# Varying a nanobody against CutA

The target was the divalent-cation tolerance protein CutA from Burkholderiaceae, and the sequence used may represent one domain of it.

Target sequence: MSENATVNPSKLLVVITSLPSLEAAKGLARALVEQNLAACVQLTEGIQSIYRWEGKICEEQEVLLAAKTTELKWLEILAFIKNAHPYDLPEILAFAPEQFERQYGKWVESEVNSKS

The binder was a nanobody (VHH) of 123 residues, whose three binding loops are called CDR1, CDR2 and CDR3.

Starting nanobody sequence: EVQLLESGGGEVQPGGSLRLSCAASGFILQFMIMSWYRQAPGKQREWVSTIDYLSIIKYAESVKGRFTISRDNAKNTLYLQMSSLRAEDTAVYYCAKVPMIKLIVYEDDPSYWGQGTLVTVKP

Here is the predicted structure of the unmutated complex.
Amino acid sequence: MSENATVNPSKLLVVITSLPSLEAAKGLARALVEQNLAACVQLTEGIQSIYRWEGKICEEQEVLLAAKTTELKWLEILAFIKNAHPYDLPEILAFAPEQFERQYGKWVESEVNSKS
Amino acid sequence: EVQLLESGGGEVQPGGSLRLSCAASGFILQFMIMSWYRQAPGKQREWVSTIDYLSIIKYAESVKGRFTISRDNAKNTLYLQMSSLRAEDTAVYYCAKVPMIKLIVYEDDPSYWGQGTLVTVKP
């Protein structure tokens, strides 16, 4: 299977956000997959978040959500997460893997483009 | 843009019932902390009830057992079912979205409010 020279394969993105509980994280993860904004969403429990807010050092446990998507979906997934996030100032970051297994990348692209 | 639109207010006899609705847009209501507040003539706005993203529900003591907060996620709508209404329940009722910064909840400072719907319980 060859790539089309006029269509660069979409760069993959891993979009991360932190949520206050596993139940909240599962709700968002399911919604992201159902909306074809992510092919896969992984959840990691037990992260410790340490930060300063209003002059105080806060320390809390959160759940990390990692959504596998493409660069082309960035604005759409960003808007969706903002609208579905319980936090008013949510951490939403995107990382572009420099290397990825090609067939996995094609699967991700296919899943997030299946509604187009 | 965030919008909250309340409806369902009106006049009712003591002991009667009303259901208030709050249609939300610009966010997915299911995942938020949502509250009802009310303001009687000449009084400060007071908290009535809250439902959070885990569906944990709290009520003000003055309405406990008479009011029920709920939501319909498919319609993105919050409800307040009011029963056994009393003259003291006469107020403008407001739907509000409560901000949360990390796990810090700002229930006394909601980020968005509706325009309100008037409930009048006849004396």
């Amino acid at each position: 299977m060859s790539e089309n020279a006029t269509v660069n394969p979409s760069k993959l993105l891993v979009v991360i956000t932190s949520l206050p509980s596993l139940e909240a994280a599962k709700g968002l993860a399911r919604a992201l997959v159902e909306q074809n904004l992510a092919a896969c969403v992984q959840l990691t429990e037990g992260i410790q978040s340490i930060y300063r807010w209003e002059g105080k050092i806060c320390e809390e446990q959160e759940v990390l959500l990692a959504a596998k998507t493409t660069e082309l979906k960035w604005l759409e997934i960003l808007a969706f997460i903002k609208n579905a996030h319980p936090y008013d100032l949510p951490e939403i970051l995107a990382f572009a893997p420099e290397q990825f297994e090609r067939q996995y990348g094609k699967w991700v692209e296919s899943e997030v483009n299946s509604k187009s | 843009e965030v919008q909250l639109l309340e409806s369902g207010g009106g006049e009712v006899q003591p002991g009667g019932s009303l259901r208030l609705s709050c249609a939300a847009s610009g966010f997915i209501l299911q995942f938020m902390i949502m509250s009802w507040y009310r303001q009687a003539p000449g009084k400060q706005r007071e908290w009535v009830s809250t439902i959070d993203y885990l569906s944990i529900i709290k009520y003000a003591e003055s309405v406990k057992g008479r009011f029920t907060i709920s939501r319909d996620n498919a319609k993105n709508t919050l409800y307040l079912q009011m029963s056994s209404l009393r003259a003291e329940d006469t107020a403008v009722y407001y739907c509000a979205k409560v901000p949360m910064i990390k796990l810090i909840v700002y229930e006394d400072d909601p980020s968005y409010w509706g325009q309100g719907t008037l409930v009048t319980v006849k004396p």

Residues are numbered sequentially along each chain, without an antibody numbering scheme. On one side of the site, CutA presented a helical surface that included Ala24, Gly27, Phe80, Asn83 and Ala84. On the other lay strands carrying Tyr51, Trp53, Glu60 and Glu62. Target loops supplied Pro20, Glu54 and the stretch from His85 to Leu89. In the starting design, CDR1 and CDR2 covered the helices and nearby loop residues, while CDR3 reached across the loops and strands.

Every structure and every effect on binding described here came from a computational prediction, and none was measured. Each trial changed the best design so far, called the baseline, and was compared with it.

Trial 1. The CDR1 mutation p.Phe31Asp was predicted to diminish binding sharply. In the baseline, the phenylalanine ring lay against target Gly27 and Ala84, small residues that leave room for a large hydrophobic group. With aspartate, the nanobody could not be placed on CutA with confidence. A short, charged side chain was probably a poor cover for this nonpolar patch, and the starting design remained the baseline.

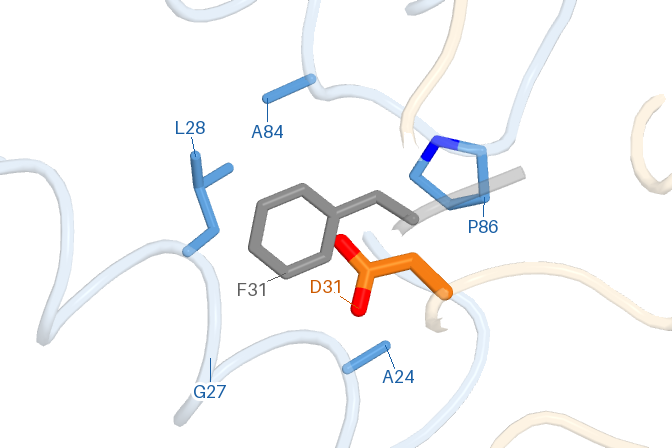
The p.Phe31Asp mutation, with the old side chain in gray, the new one in orange, and target Ala24, Gly27, Leu28, Ala84 and Pro86 in blue. In every panel, a dashed line is a polar contact in that particular model; the text follows the consensus of the predictions, so the two can differ.

Trial 2. Combining p.Phe31Tyr in CDR1 with p.Ile101Asp in CDR3 was predicted to diminish binding greatly. Binder Ile101 had rested against target Trp53 and Asp88, but the variant gave no reliable arrangement to compare. An aspartate there might be repelled by Asp88, and the tyrosine hydroxyl might fit poorly near target Gly27 and Ala84. Either mutation could have been responsible, and neither was kept.

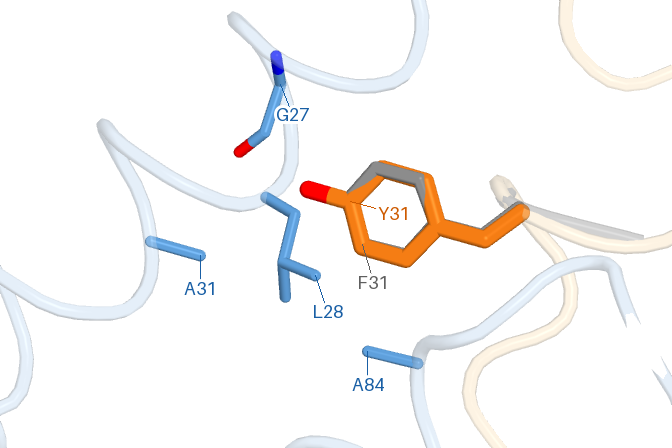
The p.Phe31Tyr mutation, laid onto the earlier design's pose, beside target Gly27, Leu28, Ala31 and Ala84.

Trial 3. With p.Leu103Gly in CDR3, predicted binding was essentially unchanged. The leucine had nestled against target Pro20, Glu60 and Glu62, whereas glycine only grazed target Tyr87. Nearby, binder Lys102 gained a backbone hydrogen bond to target Tyr51, and binder Ile101 lost its contact with target Asp88. The new bond may have offset the lost packing, or the leucine may have contributed little. The baseline kept Leu103.

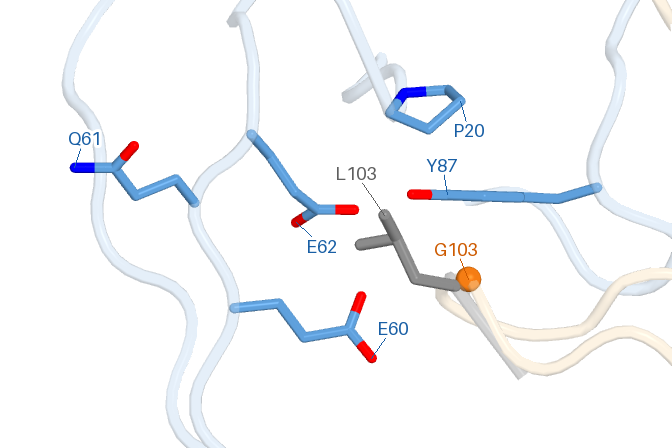
The p.Leu103Gly mutation among target Pro20, Glu60, Gln61, Glu62 and Tyr87.

Trial 4. The CDR3 mutation p.Ile104Arg was predicted to boost binding. Isoleucine had leaned on target Trp53, while arginine made only glancing contact with target Tyr51, Trp53, Cys58 and Glu60. Such light contacts did not clearly explain the gain, although a long, positive side chain may suit a surface of aromatic and acidic residues. Arg104 became part of the baseline.

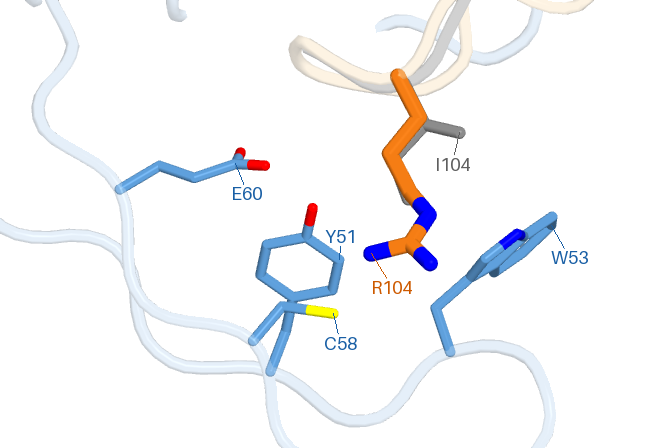
The p.Ile104Arg mutation with target Tyr51, Trp53, Cys58 and Glu60.

Trial 5. Introducing p.Met100Tyr into CDR3 was predicted to diminish binding severely. Methionine had fitted against target Pro20, Pro86 and Tyr87 while its backbone hydrogen-bonded to target Asp88. No dependable model of the complex emerged with tyrosine. A flexible methionine can bend to follow a surface, and the broad, rigid ring may have been unable to use the same space. Met100 stayed.

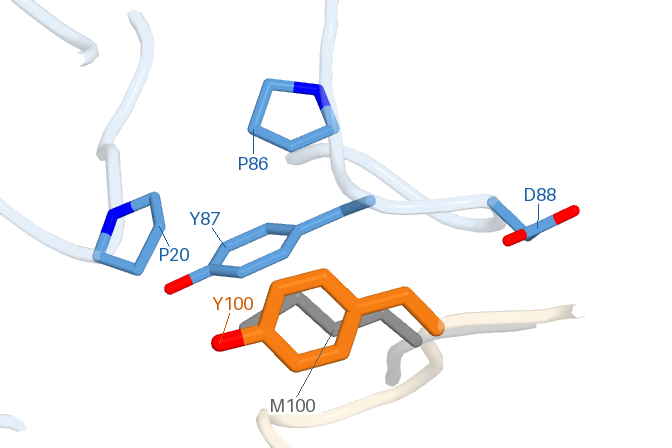
The p.Met100Tyr mutation beside target Pro20, Pro86, Tyr87 and Asp88.

Trial 6. One position earlier in CDR3, p.Pro99Lys was predicted to boost binding strongly. Both proline and lysine merely brushed target Asp88, so direct contacts did not account for the size of the effect. Removing proline's backbone constraint may have let the loop settle better, and a positive charge near Asp88 may also have helped. Lys99 joined Arg104 in the baseline.

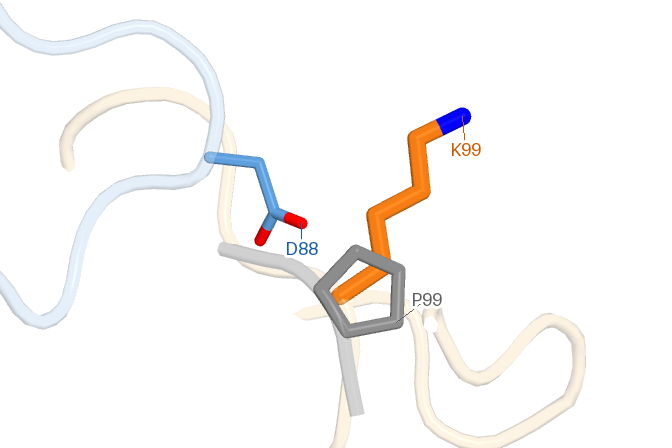
The p.Pro99Lys mutation next to target Asp88.

Trial 7. The mutation p.Lys97Ile, at the base of CDR3, was predicted to diminish binding sharply. The lysine had formed a salt bridge, a pairing of opposite charges, with target Asp88. Isoleucine cannot make that interaction, and the variant's position on CutA was uncertain. This suggested that the salt bridge helped anchor the loop, and Lys97 was retained.

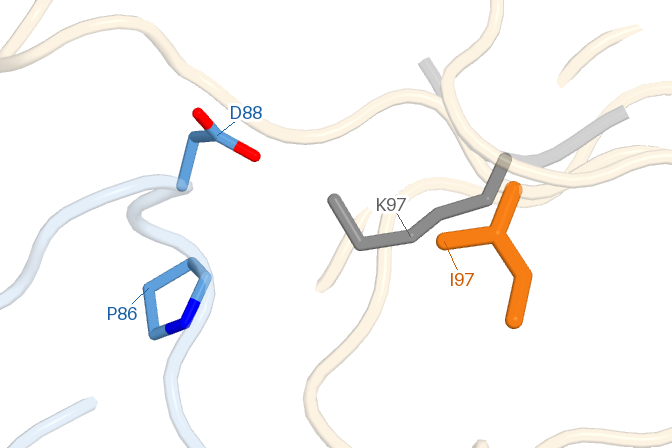
The p.Lys97Ile mutation with target Pro86 and Asp88.

Trial 8. In the middle of CDR3, p.Lys102Leu was predicted to diminish binding greatly. Lysine had lain against target Tyr51, Glu62 and Tyr87 and formed a salt bridge with Glu62. Leucine still reached both tyrosines but lost Glu62, and binder Phe27 lost its contact with target Asn83. Hydrophobic packing alone was apparently not enough at this position, so the baseline stood.

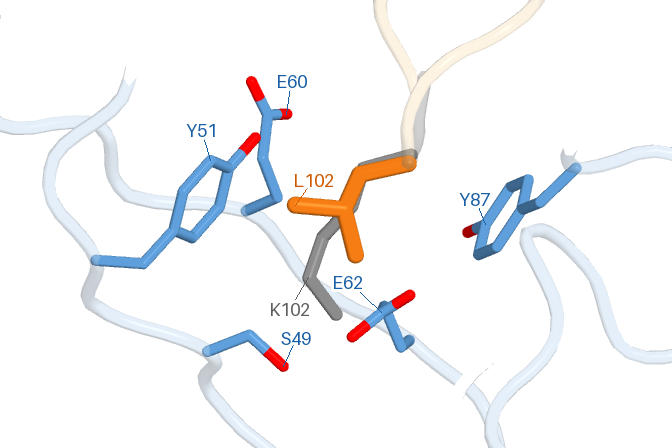
The p.Lys102Leu mutation among target Ser49, Tyr51, Glu60, Glu62 and Tyr87.

Trial 9. Further along CDR3, p.Tyr106Arg was predicted to diminish binding by a wide margin. The tyrosine's hydrogen bonds to target Trp53 and Glu54 gave way to a salt bridge with Glu54. Binder Arg104 gained packing against Trp53, but packing was lost between binder Ile28 and target Asn83, and between binder Lys102 and target Tyr87. A matching charge seemed a poor substitute for the tyrosine's shape and hydrogen bonds, and the mutation was dropped.

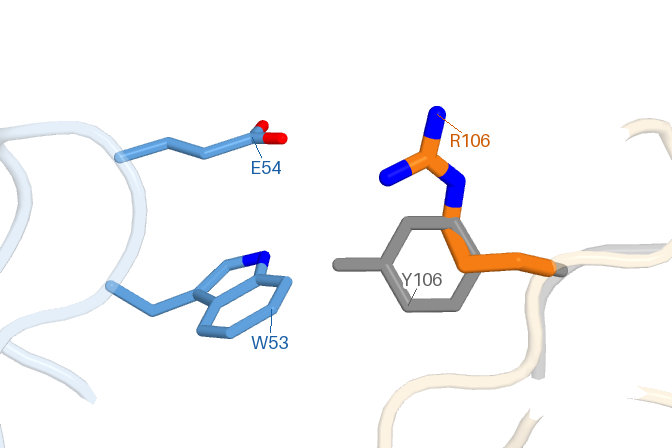
The p.Tyr106Arg mutation beside target Trp53 and Glu54.

Trial 10. At the same position, p.Tyr106Asn was predicted to diminish binding. Asparagine made no consistent contact with CutA, probably because it was too short to reach target Trp53 and Glu54. The surrounding contacts shifted as in the previous trial, and binder Phe27 also came away from target Asn83. Both replacements thus pointed to the value of tyrosine's particular geometry, and Tyr106 remained.

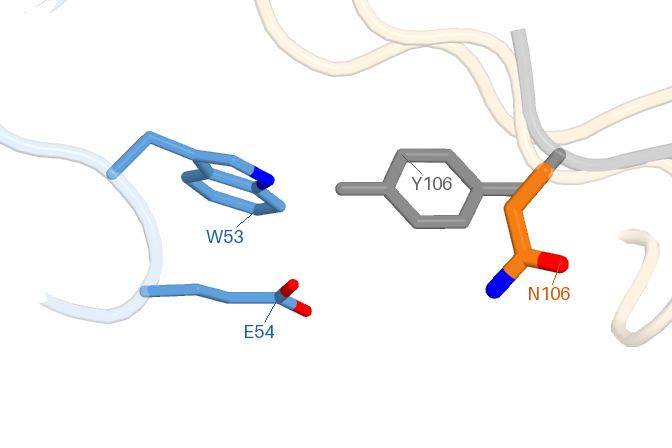
The p.Tyr106Asn mutation with target Trp53 and Glu54.

Trial 11. Together, the CDR3 mutations p.Met100Phe and p.Ile101Phe were predicted to diminish binding severely. Locally, little looked amiss: Phe100 kept the methionine's packing partners and backbone hydrogen bonds, and Phe101 held on to target Trp53 while adding target Leu89. Farther away, binder Phe27 and Ile28 stopped packing against target Asn83, and binder Tyr53 lost target Pro86. The extra bulk may have shifted how CDR1 and CDR2 sat, though neither mutation could be blamed alone. Both were discarded.

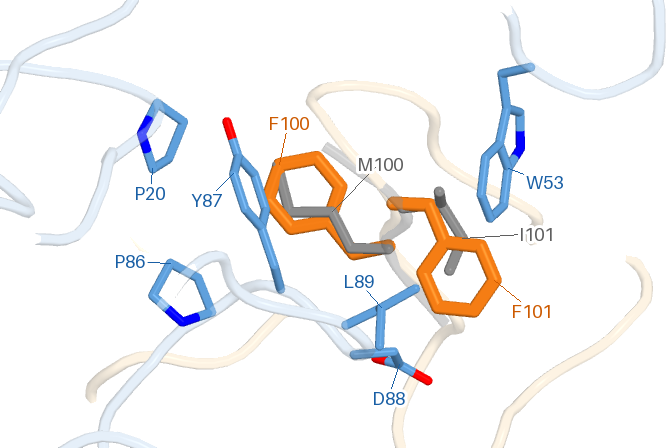
The p.Met100Phe and p.Ile101Phe mutations with target Pro20, Trp53, Pro86, Tyr87, Asp88 and Leu89.

Trial 12. The CDR3 mutation p.Lys102Asp was predicted to diminish binding sharply, and it left no trustworthy model of the complex. Aspartate put a negative charge where lysine had paired with target Glu62, and it lacked the long carbon chain that had lain against target Tyr51 and Tyr87. Taken with the leucine result, this suggested a need for a long, positive side chain. Lys102 stayed in the baseline.

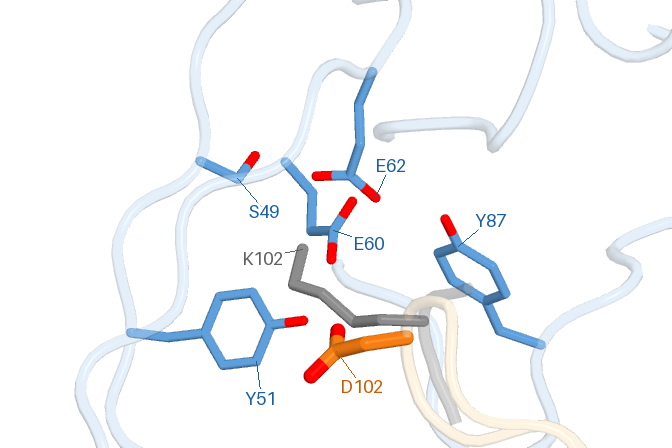
The p.Lys102Asp mutation near target Ser49, Tyr51, Glu60, Glu62 and Tyr87.

Trial 13. Placing p.Met100Val in CDR3 was predicted to diminish binding. Valine preserved the backbone hydrogen bonds to target Asp88 and the contact with target Tyr87, but no longer reached target Pro20 or Pro86. Binder Phe27 and Lys102 also lost their packing against target Asn83 and Tyr87, respectively. Considered alongside the aromatic variants, methionine appeared to offer a useful mix of reach and flexibility, and it was kept.

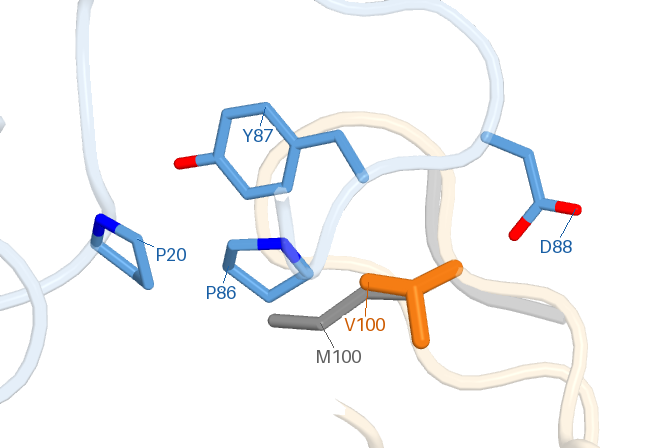
The p.Met100Val mutation among target Pro20, Pro86, Tyr87 and Asp88.

Trial 14. Pairing p.Leu103Tyr with p.Arg104Asn in CDR3 was predicted to diminish binding greatly. In the baseline, Leu103 sat against target Pro20, Glu60 and Glu62, and Arg104 by now rested on target Cys58. The variant could not be positioned reliably, so its contacts were unknown. Tyrosine might have crowded a position that had tolerated glycine, or losing the arginine might have been costly. The trial could not separate these possibilities, and neither mutation was adopted.

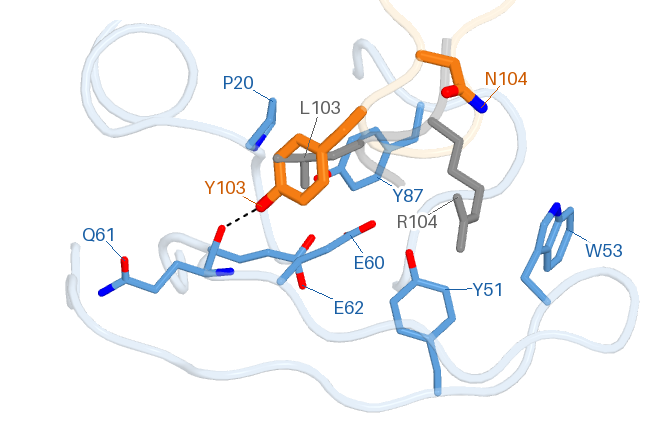
The p.Leu103Tyr and p.Arg104Asn mutations with target Pro20, Tyr51, Trp53, Glu60, Gln61, Glu62 and Tyr87.

Trial 15. The combination of p.Gly26Ala in CDR1 and p.Leu54Asp in CDR2 was predicted to boost binding. Position 26 only skimmed target Asn83, before and after. At position 54, leucine's contact with target Glu23 was replaced by a hydrogen bond from aspartate to target Ser21. Binder Lys97 gained a hydrogen bond to the backbone of target Pro86, and binder Arg104 settled against target Trp53, while binder Ile28 lost its packing with Asn83. A polar partner for Ser21 was a plausible source of the gain, but neither mutation was tested alone. Both entered the baseline.

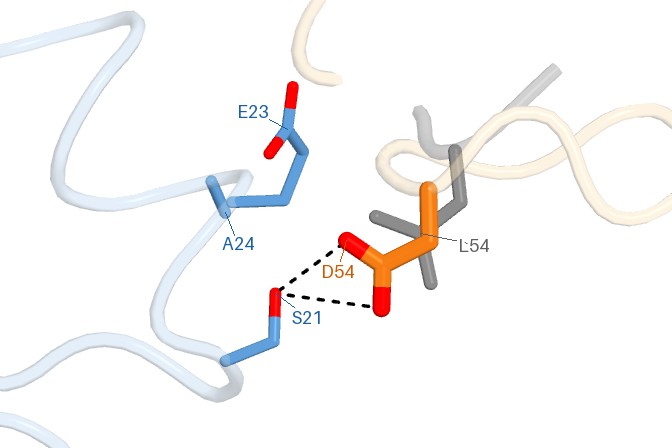
The p.Leu54Asp mutation beside target Ser21, Glu23 and Ala24.

Trial 16. Together, p.Phe31Ile in CDR1 and p.Ser111Asp in CDR3 were predicted to diminish binding strongly. Isoleucine kept the ring's contacts with target Gly27, Leu28 and Ala84 and added target Ala24. Serine had hydrogen-bonded to target Asp88, whereas aspartate brought a second negative charge close to it. Elsewhere, binder Met32 and Lys97 gained packing against target Pro86, and binder Tyr53 traded that proline for target Ser21. Target Asn83 lost its contact with binder Phe27 and its backbone hydrogen bond with binder Ile28. Charge repulsion was a reasonable explanation, but the change at position 31 could also have contributed. The baseline did not change.

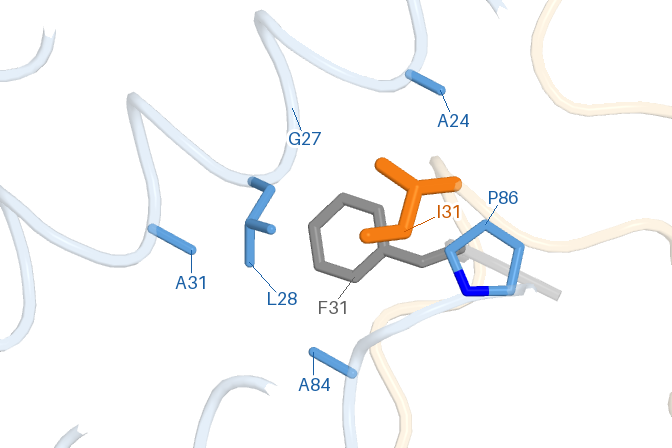
The p.Phe31Ile mutation among target Ala24, Gly27, Leu28, Ala31, Ala84 and Pro86.

The best design of the series was the baseline from trial 15, carrying p.Gly26Ala, p.Leu54Asp, p.Pro99Lys and p.Ile104Arg. It was predicted to bind far better than the starting nanobody, and its interface was modelled with confidence.

Final nanobody sequence: EVQLLESGGGEVQPGGSLRLSCAASAFILQFMIMSWYRQAPGKQREWVSTIDYDSIIKYAESVKGRFTISRDNAKNTLYLQMSSLRAEDTAVYYCAKVKMIKLRVYEDDPSYWGQGTLVTVKP

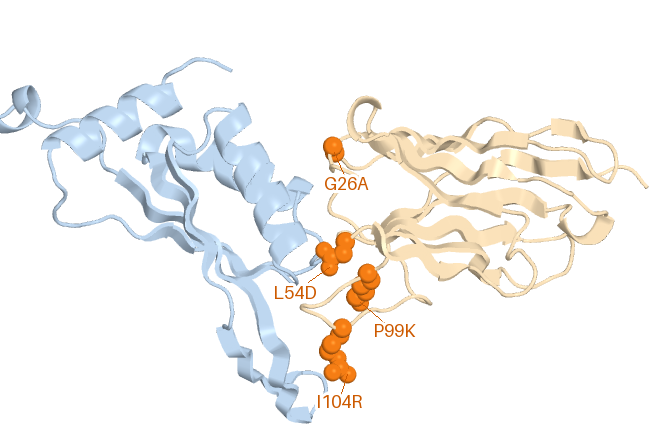
The whole final complex, with CutA in pale blue, the nanobody in pale orange, and the side chains that differ from the start as orange spheres.

The predictions favored a binder whose CDR3 met CutA's acidic residues with well-placed positive charges. Binder Lys97 paired with target Asp88, and binder Lys102 with target Glu62. Lysine was much preferred to proline at binder position 99, and arginine was preferred to isoleucine at 104. The models also favored a long, flexible methionine at 100 against target Pro20, Pro86 and Tyr87, and a tyrosine at 106 hydrogen-bonding to target Trp53 and Glu54.

Outside CDR3, the favored design covered the target's small helical residues with hydrophobic Phe31 and offered Asp54 to target Ser21. Support for binder Ala26, Asp54, Ile101 and Ser111 came only from paired mutations, while Leu103 could shrink to glycine with little predicted effect. The predictions argued against acidic side chains at binder positions 31 and 102, and less certainly at 101 and 111. They also disfavored hydrophobic replacements for Lys97 or Lys102, tyrosine or valine at 100, and giving up Tyr106, even in exchange for a new salt bridge.